The target is zebrafish leucine-rich repeat-containing protein 39 (lrrc39): MTGVTVCCGTVNSIKALWETRIKKTKDDLKKEKEQKDRRAVGRLTGAWEDRIILAKLKEKIVTEEGRVILRIEKEEWKTLPPALVQLSQIQEWQLHRIGLQRIPRFISSFQSLIVLDLSRNSVTEIPKEIGKLTRLRELLLSYNRVSYVPEELGCCENLEKLELAMNRDLDELPTQLSNLKKLSHLDLSMNQFTTIPDCVVNLPSLEWLDMGSNILETLPDNIHRMEKLHTLWLPRNELEYLPDNISRMKSLDTLVLSKNKLRDIPPLMEGMSNLRFVNFRDNPLTYDVTLPDLNEDVEEEENDREMFGREFMNFYIQEARKRGSQNFTSVLNVMLEGVSETA

The starting binder is a 124-residue nanobody: EVQVVESGGGLVQPGGSLRLSCAASGFTFSSGSYAMAWYRQAPGNQHERVAIITSKGSTNYPDSVKGRFTISRDNAKNTGYLQMNSLKSEDTAVYYCAARYWGESGYRPEFDYWGQGTQVTVSS

The predicted pose of the binder on its target:
């Protein structure tokens, strides 16, 4: 918990370094352009600039493991030039921290795209043309300014990974997102979701979901429809209760619920045999429970084996059951004694 | 300095209505990514969120108040509101306005700015 600052410390350091490199690049490009303008006065100005831009883009293309990748880092590209469509065979865009403000509509020309990684830019909209990218497997837009997702994203039938973390005004998704039959990884953390959208619950292949640092107050009662979900990150929300049906999430391995408002743990969660990591830290649980002192000879195997938090959960459930039974028995005895006295 | 101040509480009979106001200063609703929420706390209970409005204007309510409470805001007046209708005795509580901010860096998206609270009492 302490020191985990995805956005602040590391981002600021990288931003400063990146800004220095961008300035140097701009100064070099300005000098280069001025020299070329003096040499080519009055000829091929538009066509020359297009060829220069295309040549620069071709220098950004790399091939890794048989994939053609456009990789731009440490350079300012607020917009992408239309000449880029001449390189439509590109299979991956890896464009990080380039200040990109918009995904161009000509993205639809890149029919070979498998990965579109535009993380840490200034993108405000996902264009409806995204739906033409039927080979797209990964769309990575974390740390941008996207405030809505177009229904046409549901046409990306091969999409397996969608990341929209830290799009700080994002609070809803189109119902058509449930059409993504292959989506297995969804990151919606650090946004303004007040509920888990129904379209997310209806994703048939979802295995990994992060909705941490949102404003969730409840989870849907039908959460168990997420039959393949093995990892669920929900820290730093406002959850007050877990639905009993959470215990029916048969594939769930990892469940993080730290820093919520949970009062209790559903007793049926004791039977979740696949649950290996569960975190209830910093919740106002009704009972104050301290784990029994573990055998001092059991060194740190639990920490090393990553079986974190399950022992606490099970012990809490057992203690709550004991204390609840004692209270019920006491109330029943008082009621029976009162009836006897009046009779 | 970011502040929110509640007003509009008071004594009302069952079935009555009240409108709470939340005046914001030190920020504007339109200049950043702010969500605004109303919480209540009765003696001996924990805070309960009764309404939230996101920066895009989406709203959510718990079942206990859904259909009776309406959250809204007026960006021009930099003020949020909670309209409470069909009040019941169990609505008696101190009501708090809270604002959550997501800065450009997004370090800790929690409700960081709370008002001092305004008392609402529903009794015959």
């Amino acid at each position: 918990m302490t020191g985990v600052t995805v956005c602040c410390g590391t981002v600021n350091s990288i931003k400063a370094l990146w800004e220095t490199r961008i300035k140097k690049t701009k100064d070099d490009l300005k000098k280069e352009k001025e020299q070329k303008d003096r040499r080519a006065v009055g000829r091929l100005t538009g066509a020359w600039e297009d060829r220069i831009i295309l040549a620069k883009l071709k220098e950004k293309i790399v091939t890794e493991e048989g994939r053609v990748i456009l990789r731009i880092e440490k350079e300012e590209w607020k917009t992408l030039p239309p000449a880029l469509v001449q390189l439509s065979q590109i299979q991956e865009w890896q464009l990080h921290r380039i200040g990109l403000q918009r995904i161009p509509r000509f993205i639809s020309s890149f029919q070979s795209l498998i990965v579109l990684d535009l993380s840490r830019n200034s993108v405000t909209e996902i264009p409806k043309e995204i739906g033409k990218l039927t080979r797209l497997r990964e769309l990575l837009l974390s740390y941008n300014r996207v405030s809505y997702v177009p229904e046409e994203l549901g046409c990306c039938e091969n999409l397996e990974k969608l990341e929209l973390a830290m799009n700080r005004d994002l609070d809803e998704l189109p119902t058509q997102l449930s059409n993504l039959k292959k989506l297995s990884h969804l990151d919606l953390s650090m946004n303004q979701f007040t509920t888990i959208p129904d379209c997310v619950v209806n994703l048939p292949s979802l295995e990994w979901l992060d909705m941490g640092s949102n404003i969730l107050e409840t989870l849907p009662d039908n959460i168990h429809r997420m039959e393949k979900l093995h990892t669920l990150w929900l820290p730093r929300n406002e959850l007050e209760y877990l639905p009993d049906n959470i215990s029916r999430m048969k594939s769930l391995d990892t469940l993080v619920l730290s820093k919520n408002k949970l009062r209790d743990i559903p007793p049926l969660m004791e039977g979740m045999s696949n649950l290996r990591f569960v975190n209830f830290r910093d919740n106002p649980l009704t009972y104050d429970v301290t784990l029994p002192d573990l055998n001092e000879d059991v060194e740190e195997e639990e920490n090393d084996r990553e079986m974190f938090g399950r022992e606490f959960m099970n012990f809490y459930i057992q203690e709550a059951r004991k204390r609840g039974s004692q209270n019920f028995t006491s109330v029943l005895n008082v009621m029976l004694e009162g009836v006897s006295e009046t009779a | 300095e970011v502040q929110v101040v509640e007003s509009g509480g008071g004594l009302v009979q069952p079935g009555g209505s009240l409108r709470l106001s939340c005046a914001a200063s030190g920020f504007t609703f339109s200049s950043g990514s702010y969500a605004m929420a109303w919480y209540r706390q009765a003696p001996g209970n924990q805070h309960e969120r009764v309404a939230i409005i996101t920066s895009k204007g989406s709203t959510n309510y718990p079942d206990s108040v859904k259909g009776r409470f309406t959250i809204s805001r007026d960006n021009a007046k930099n003020t949020g509101y909670l309209q409470m209708n069909s009040l019941k005795s169990e609505d008696t509580a101190v009501y708090y306005c809270a604002a959550r901010y997501w800065g450009e860096s997004g370090y800790r998206p929690e409700f960081d700015y709370w008002g001092q609270g305004t008392q609402v009492t529903v009794s015959s």

The site is a patch of target loops, with acidic Asp169, Asp171 and Glu172 facing the nanobody's CDR2, and Glu217 and Glu238 facing its framework. Binder Trp102, in CDR3, rests against target Arg168, Gln192 and Ile215. Numbering is sequential along each chain, without an antibody scheme.

All structures and outcomes here are computed, and none has been tested experimentally. Each mutant is built on, and compared with, the best design so far, called the reference.

Do S105M and E110T hurt or help binding?

Result: Neither, by prediction. In CDR3, Met105 trades serine's glancing contact with target Met166 for packing against Thr25 and Leu29. Position 110, previously free, reaches the target's N-terminus. Losses elsewhere may offset these gains, and the start remains the reference.

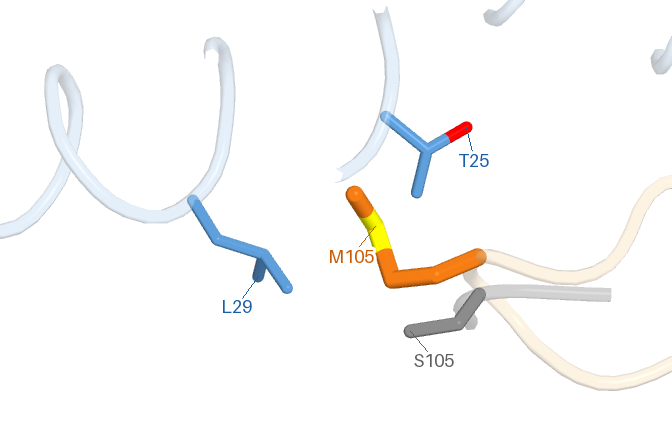
S105M by target Thr25 and Leu29, old binder overlaid on the new pose, with the old side chain gray, the new orange and target residues blue. Here and below, any dashes link polar atoms that lie close in one sampled model; the discussion ignores those that don't recur across predictions.

Is the K56Q, S105M mutant an upgrade or a downgrade?

Result: Probably a downgrade in predicted binding, so it is dropped. In CDR2, Gln56 keeps lysine's hydrogen bond to target Ser147 but loses the salt bridges to Asp171 and Glu172, suggesting that charge matters here. Met105 finds no lasting partner.

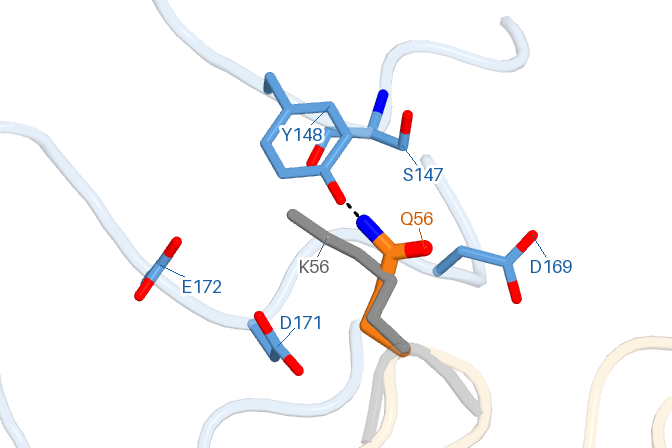
K56Q among target Ser147, Tyr148, Asp171 and Glu172.

Are A99R and S105Y deleterious to binding?

Result: No, they are predicted to be advantageous, and both enter the reference. Neither new CDR3 side chain holds a steady target contact. Binder Trp102 gains packing against target Asn191, so the benefit may be indirect.

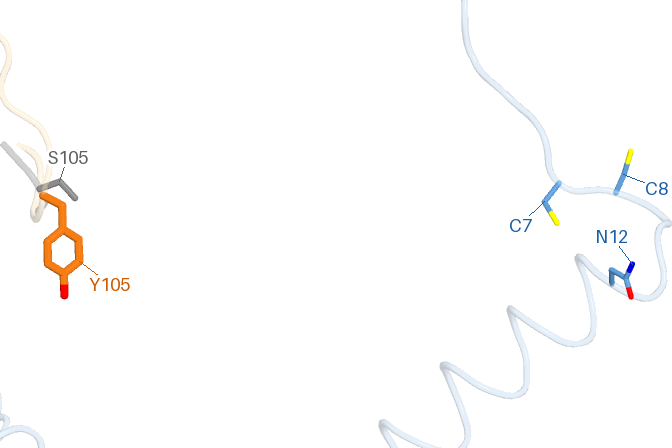
S105Y with target Cys7, Cys8 and Asn12.

Do A35Q, R100I and W102H improve recognition of the target?

Result: No, predicted recognition worsens greatly. In CDR1, Gln35 presses closer to target Gln192. Ile100 loses arginine's hydrogen bonds to the target backbone at Ser213 and Asn214, while His102 keeps tryptophan's partners with a smaller ring. Either CDR3 change could be costly.

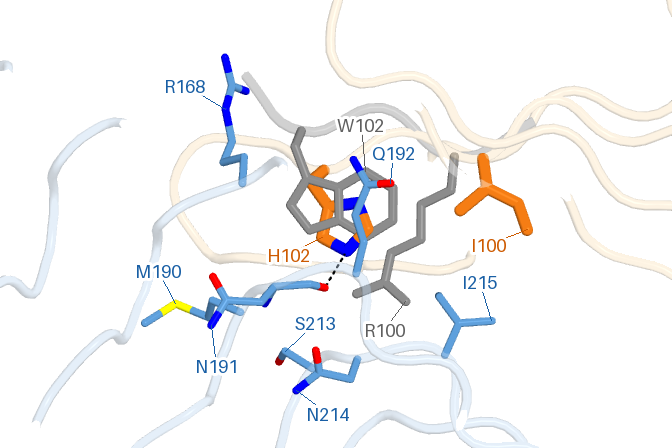
W102H and R100I with target Arg168, Gln192, Asn214 and Ile215.

Is the S33Q, K56S, G106I mutant a poorer binder than the reference?

Result: Yes, far poorer in the prediction, which cannot place it reliably. Binder Ser33 had hydrogen-bonded to target Arg168 and Asp169, Lys56 had paired with target Asp171, and Gly106 had grazed target Met166. Disturbing the first two is a plausible cause.

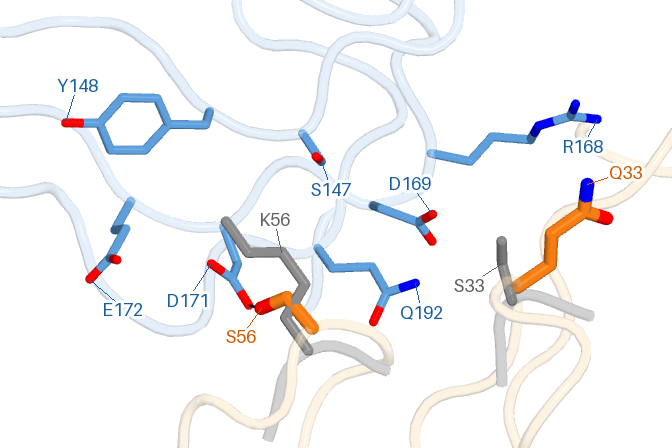
K56S and S33Q with target Arg168, Asp169 and Asp171.

Would you expect P62K, R99K and Y107W to destabilise the complex?

Result: No, modelled stability stays about the same, and the reference stands. Framework Lys62 adds salt bridges to target Glu217 and Glu240, but binder Arg49 loses its own to Glu217. In CDR3, Trp107 packs against target Glu238 where tyrosine met Ser213 and Arg236. Position 99 remains unengaged.

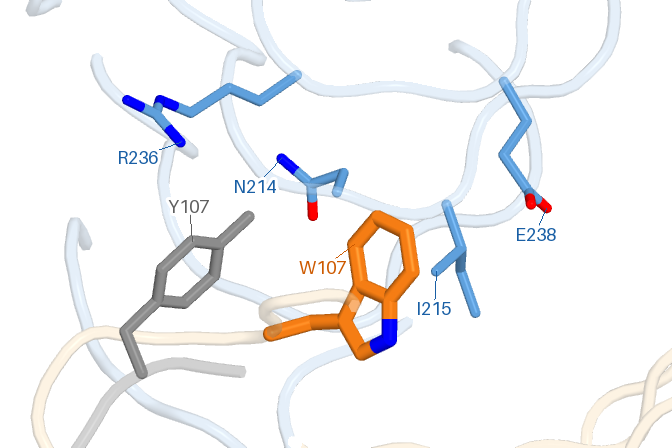
Y107W near target Arg236 and Glu238, old binder overlaid on the new pose.

Do S31E, R99A and F111Y hurt or help binding?

Result: They are predicted to help, and this becomes the reference. None of the new residues makes a steady target contact, and in CDR3 Tyr111 gives up phenylalanine's packing against target Ile215 and Glu238. Binder Ser33 and Gln46 each gain a partner, but the cause is unclear. Arg99 appears dispensable.

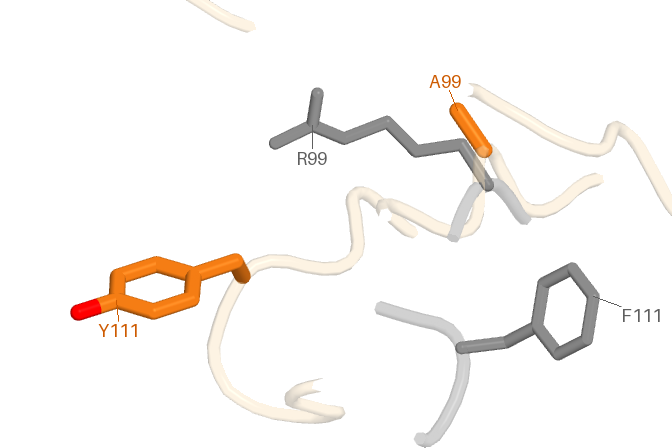
F111Y and R99A, old binder overlaid on the new pose, with no target residue near enough to draw.

Is the T54W, S55Q mutant an upgrade or a downgrade?

Result: A large predicted downgrade, with no trustworthy binding orientation. In CDR2, Thr54 had hydrogen-bonded to target Asp171, and Ser55 to target Asp169 and Gln192. These short hydroxyl side chains probably fit where larger ones cannot.

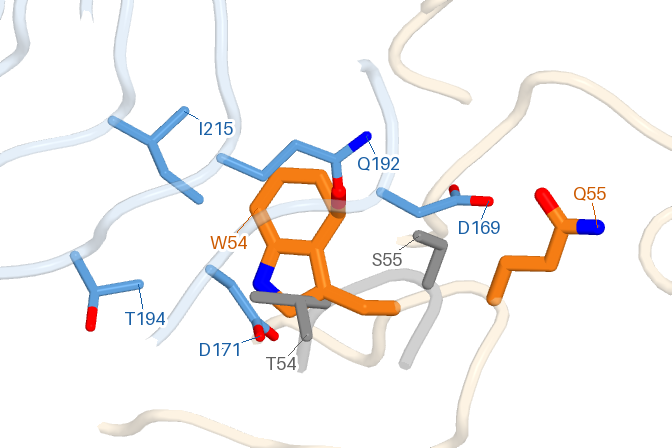
T54W and S55Q with target Asp169, Asp171 and Gln192.

Are S55Y, Y61N and R100Y deleterious to binding?

Result: Yes, severely so in the model. Tyr55 loses serine's side-chain hydrogen bonds to target Asp169 and Gln192, and Tyr100 cannot replace arginine's salt bridge to target Glu238. Asn61 forfeits only a faint contact with target Glu217, so the two tyrosines are likelier causes.

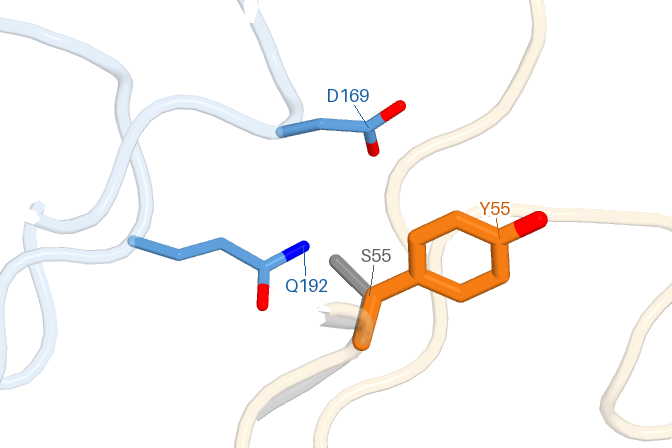
S55Y by target Asp169 and Gln192, old binder overlaid on the new pose.

Do E31S, P62K and Y101L improve recognition of the target?

Result: Yes, predicted recognition improves slightly, and all three are kept. Lys62 replaces proline's packing against target Glu217 with salt bridges to Glu217 and Glu240. Binder Arg49 again loses its bridge, perhaps limiting the gain. Ser31 and Leu101 have no steady partners.

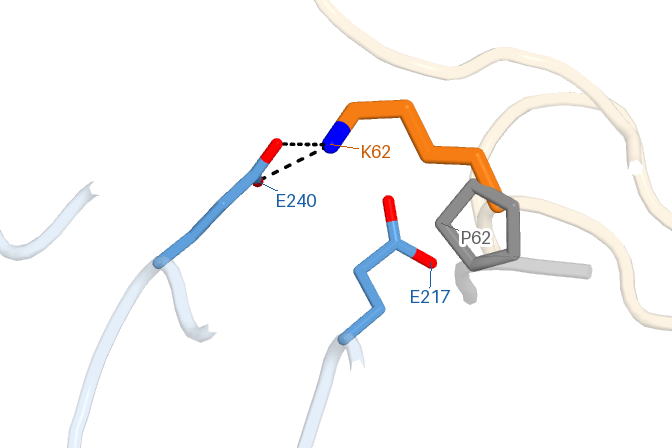
P62K with target Glu217 and Glu240.

Is the A98V, L101Y, Y107W mutant a poorer binder than the reference?

Result: No, it is computed to be equivalent, and is set aside. Val98, like alanine, stays off the target. Tyr101 and Trp107 add only light touches, the first to target Arg168 and the second to target Asn214 and Arg236.

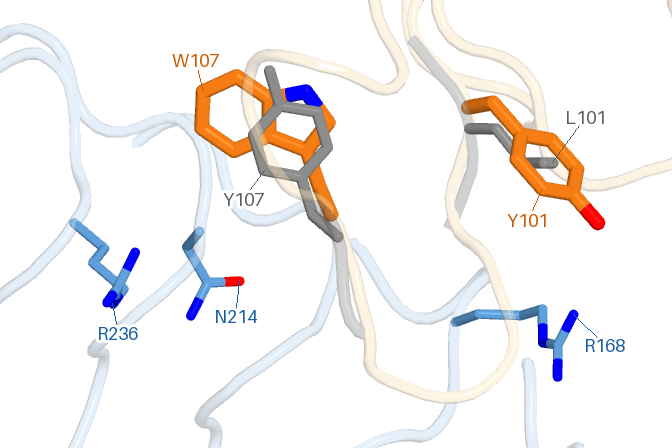
Y107W and L101Y with target Arg168, Asn214 and Arg236.

Would you expect A35Y, N60Q, W102Y and G103W to destabilise the complex?

Result: Yes, the modelled complex is greatly destabilised. Binder Tyr35, Gln60 and Trp103 all find new contacts, but the nanobody shifts, perhaps to accommodate added bulk. Tyr102 lacks tryptophan's packing against target Arg168 and Ile215, and binder Arg100 loses its bridge to target Glu238.

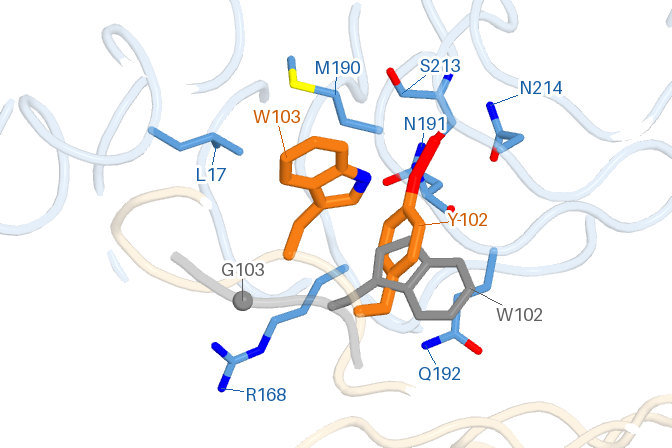
W102Y and G103W near target Leu17, Arg168 and Asn191, old binder overlaid on the new pose.

Do S58N, R100K, L101Y, G103S and Y107W hurt or help binding?

Result: They help predicted binding, giving a new reference. In CDR2, Asn58 keeps serine's hydrogen bond to target Asp171 and adds packing. Lys100 preserves the bridge to target Glu238, while Tyr101 and Ser103 contribute little contact. Trp107, replacing an unengaged tyrosine, lies against target Asn214, Ile215 and Glu238. It also appeared in two neutral mutants, so any benefit probably depends on its neighbours.

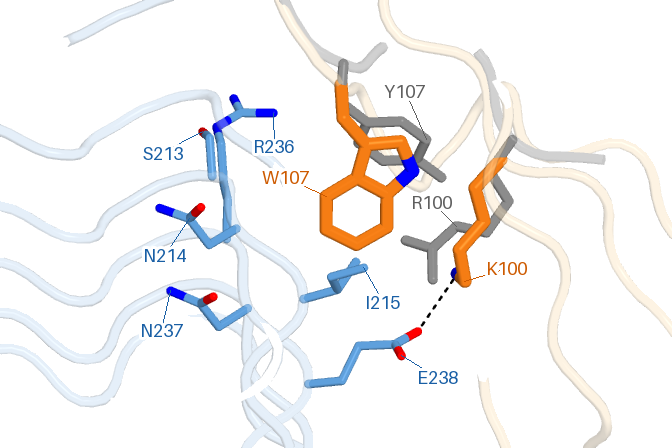
Y107W and R100K with target Asn214, Ile215 and Glu238.

Is the K56R, E110S mutant an upgrade or a downgrade?

Result: A steep downgrade, by prediction. Arg56 retains all of lysine's contacts, and Ser110 loses only a brush with target Arg236. Binder Trp102 loses its hydrogen bond to target Asn191 and its packing against Ile215, hinting at a disturbed CDR3.

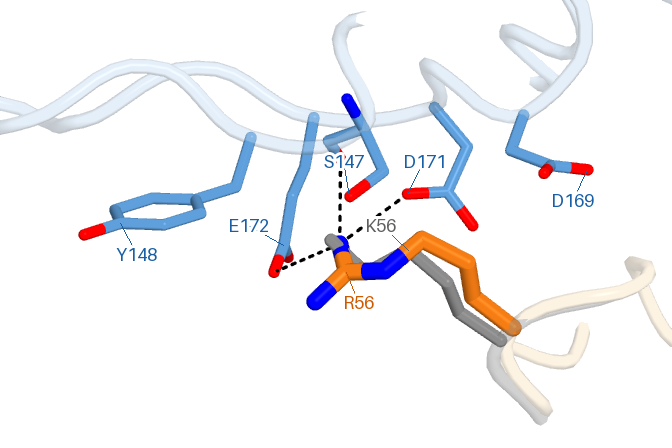
K56R near target Asp171 and Glu172, old binder overlaid on the new pose.

Are K62R, A99T and Y105T deleterious to binding?

Result: No, they are predicted to be neutral, and the reference holds. Arg62 bridges target Glu217 and Glu240, where lysine now reaches only Glu240, so either positive residue seems to serve. Position 99 stays free, and Thr105 skims target Met166 and Met190 as tyrosine does.

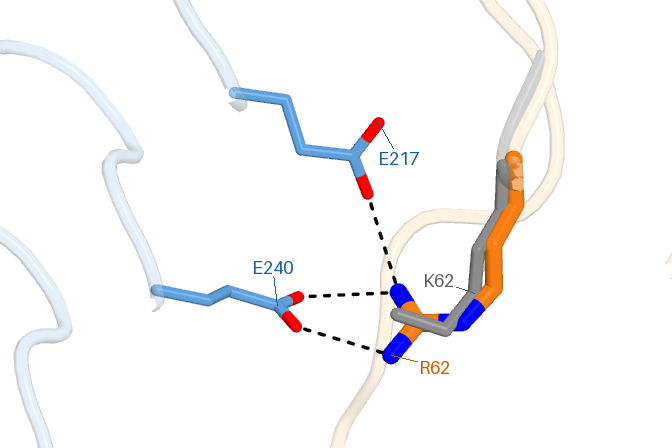
K62R with target Glu217 and Glu240.

Do K56R and Y111V improve recognition of the target?

Result: No, computed recognition is essentially unaffected, and neither is kept. Arg56 again reproduces lysine's contacts, and position 111 stays off the target. Since arginine is tolerated here, suspicion for the earlier drop falls on E110S, although threonine at 110 was tolerated in another background.

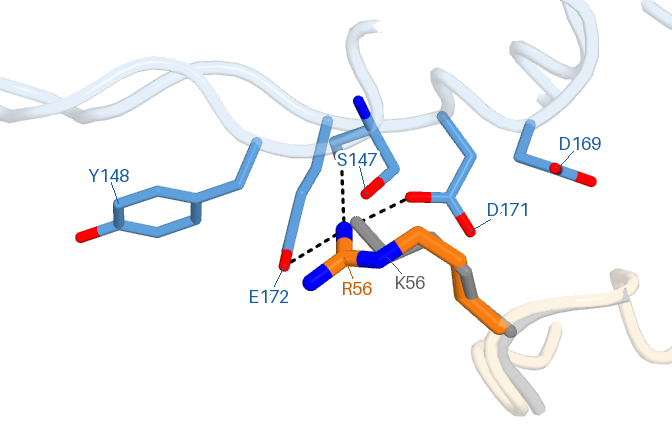
K56R with target Ser147, Asp169, Asp171 and Glu172.

Is the G32Y, K100R mutant a poorer binder than the reference?

Result: Yes, it is predicted to be poorer. Arg100 keeps the bridge to target Glu238. In CDR1, Tyr32 grazes target Arg168 where glycine had no partner, and neighbouring Ser33 loses its packing there. Crowding is possible, but neither substitution is tested alone.

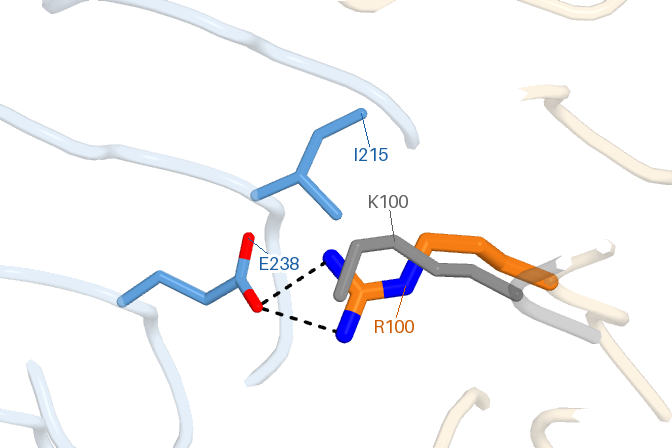
K100R with target Ile215 and Glu238.

The best design is therefore the reference set by the S58N, R100K, L101Y, G103S, Y107W mutant. After reversions, it differs from the start by S58N, P62K, R100K, G103S, S105Y, Y107W and F111Y. Its interface is confidently modelled, and it is predicted to bind far better than the start.

Its sequence is: EVQVVESGGGLVQPGGSLRLSCAASGFTFSSGSYAMAWYRQAPGNQHERVAIITSKGNTNYKDSVKGRFTISRDNAKNTGYLQMNSLKSEDTAVYYCAAKYWSEYGWRPEYDYWGQGTQVTVSS

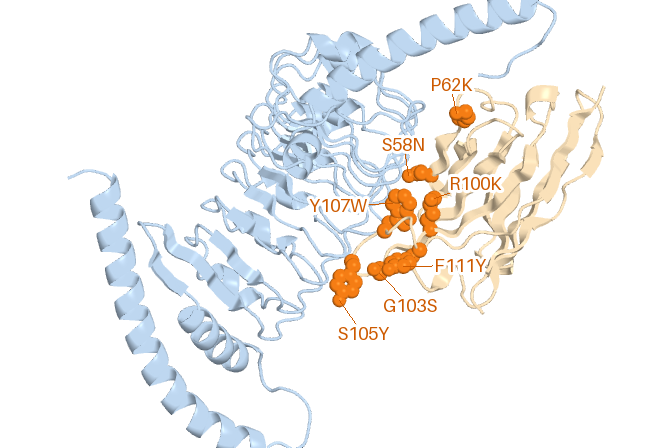
The final complex, with the target pale blue, the binder pale orange and side chains that differ from the start as orange spheres.

What does this target want? The predictions favour positive charge opposite its acidic loops: lysine or arginine at binder position 56 for target Asp171 and Glu172, either at 62 for target Glu240, and a basic residue at 100, lysine in the best design, for target Glu238. They also favour compact hydrogen bonders, binder Ser33, Thr54, Ser55 and Asn58, around target Asp169, Asp171 and Gln192. Binder Trp102 supplies broad aromatic packing, joined at target Ile215 by Trp107 in a suitable CDR3.

The predictions argue against enlarging binder positions 32, 33, 35, 54 and 55, removing the charge at 56 or 100, shrinking Trp102, or placing tryptophan at 103 or serine at 110. Each warning comes from combined substitutions, so the individual costs remain uncertain.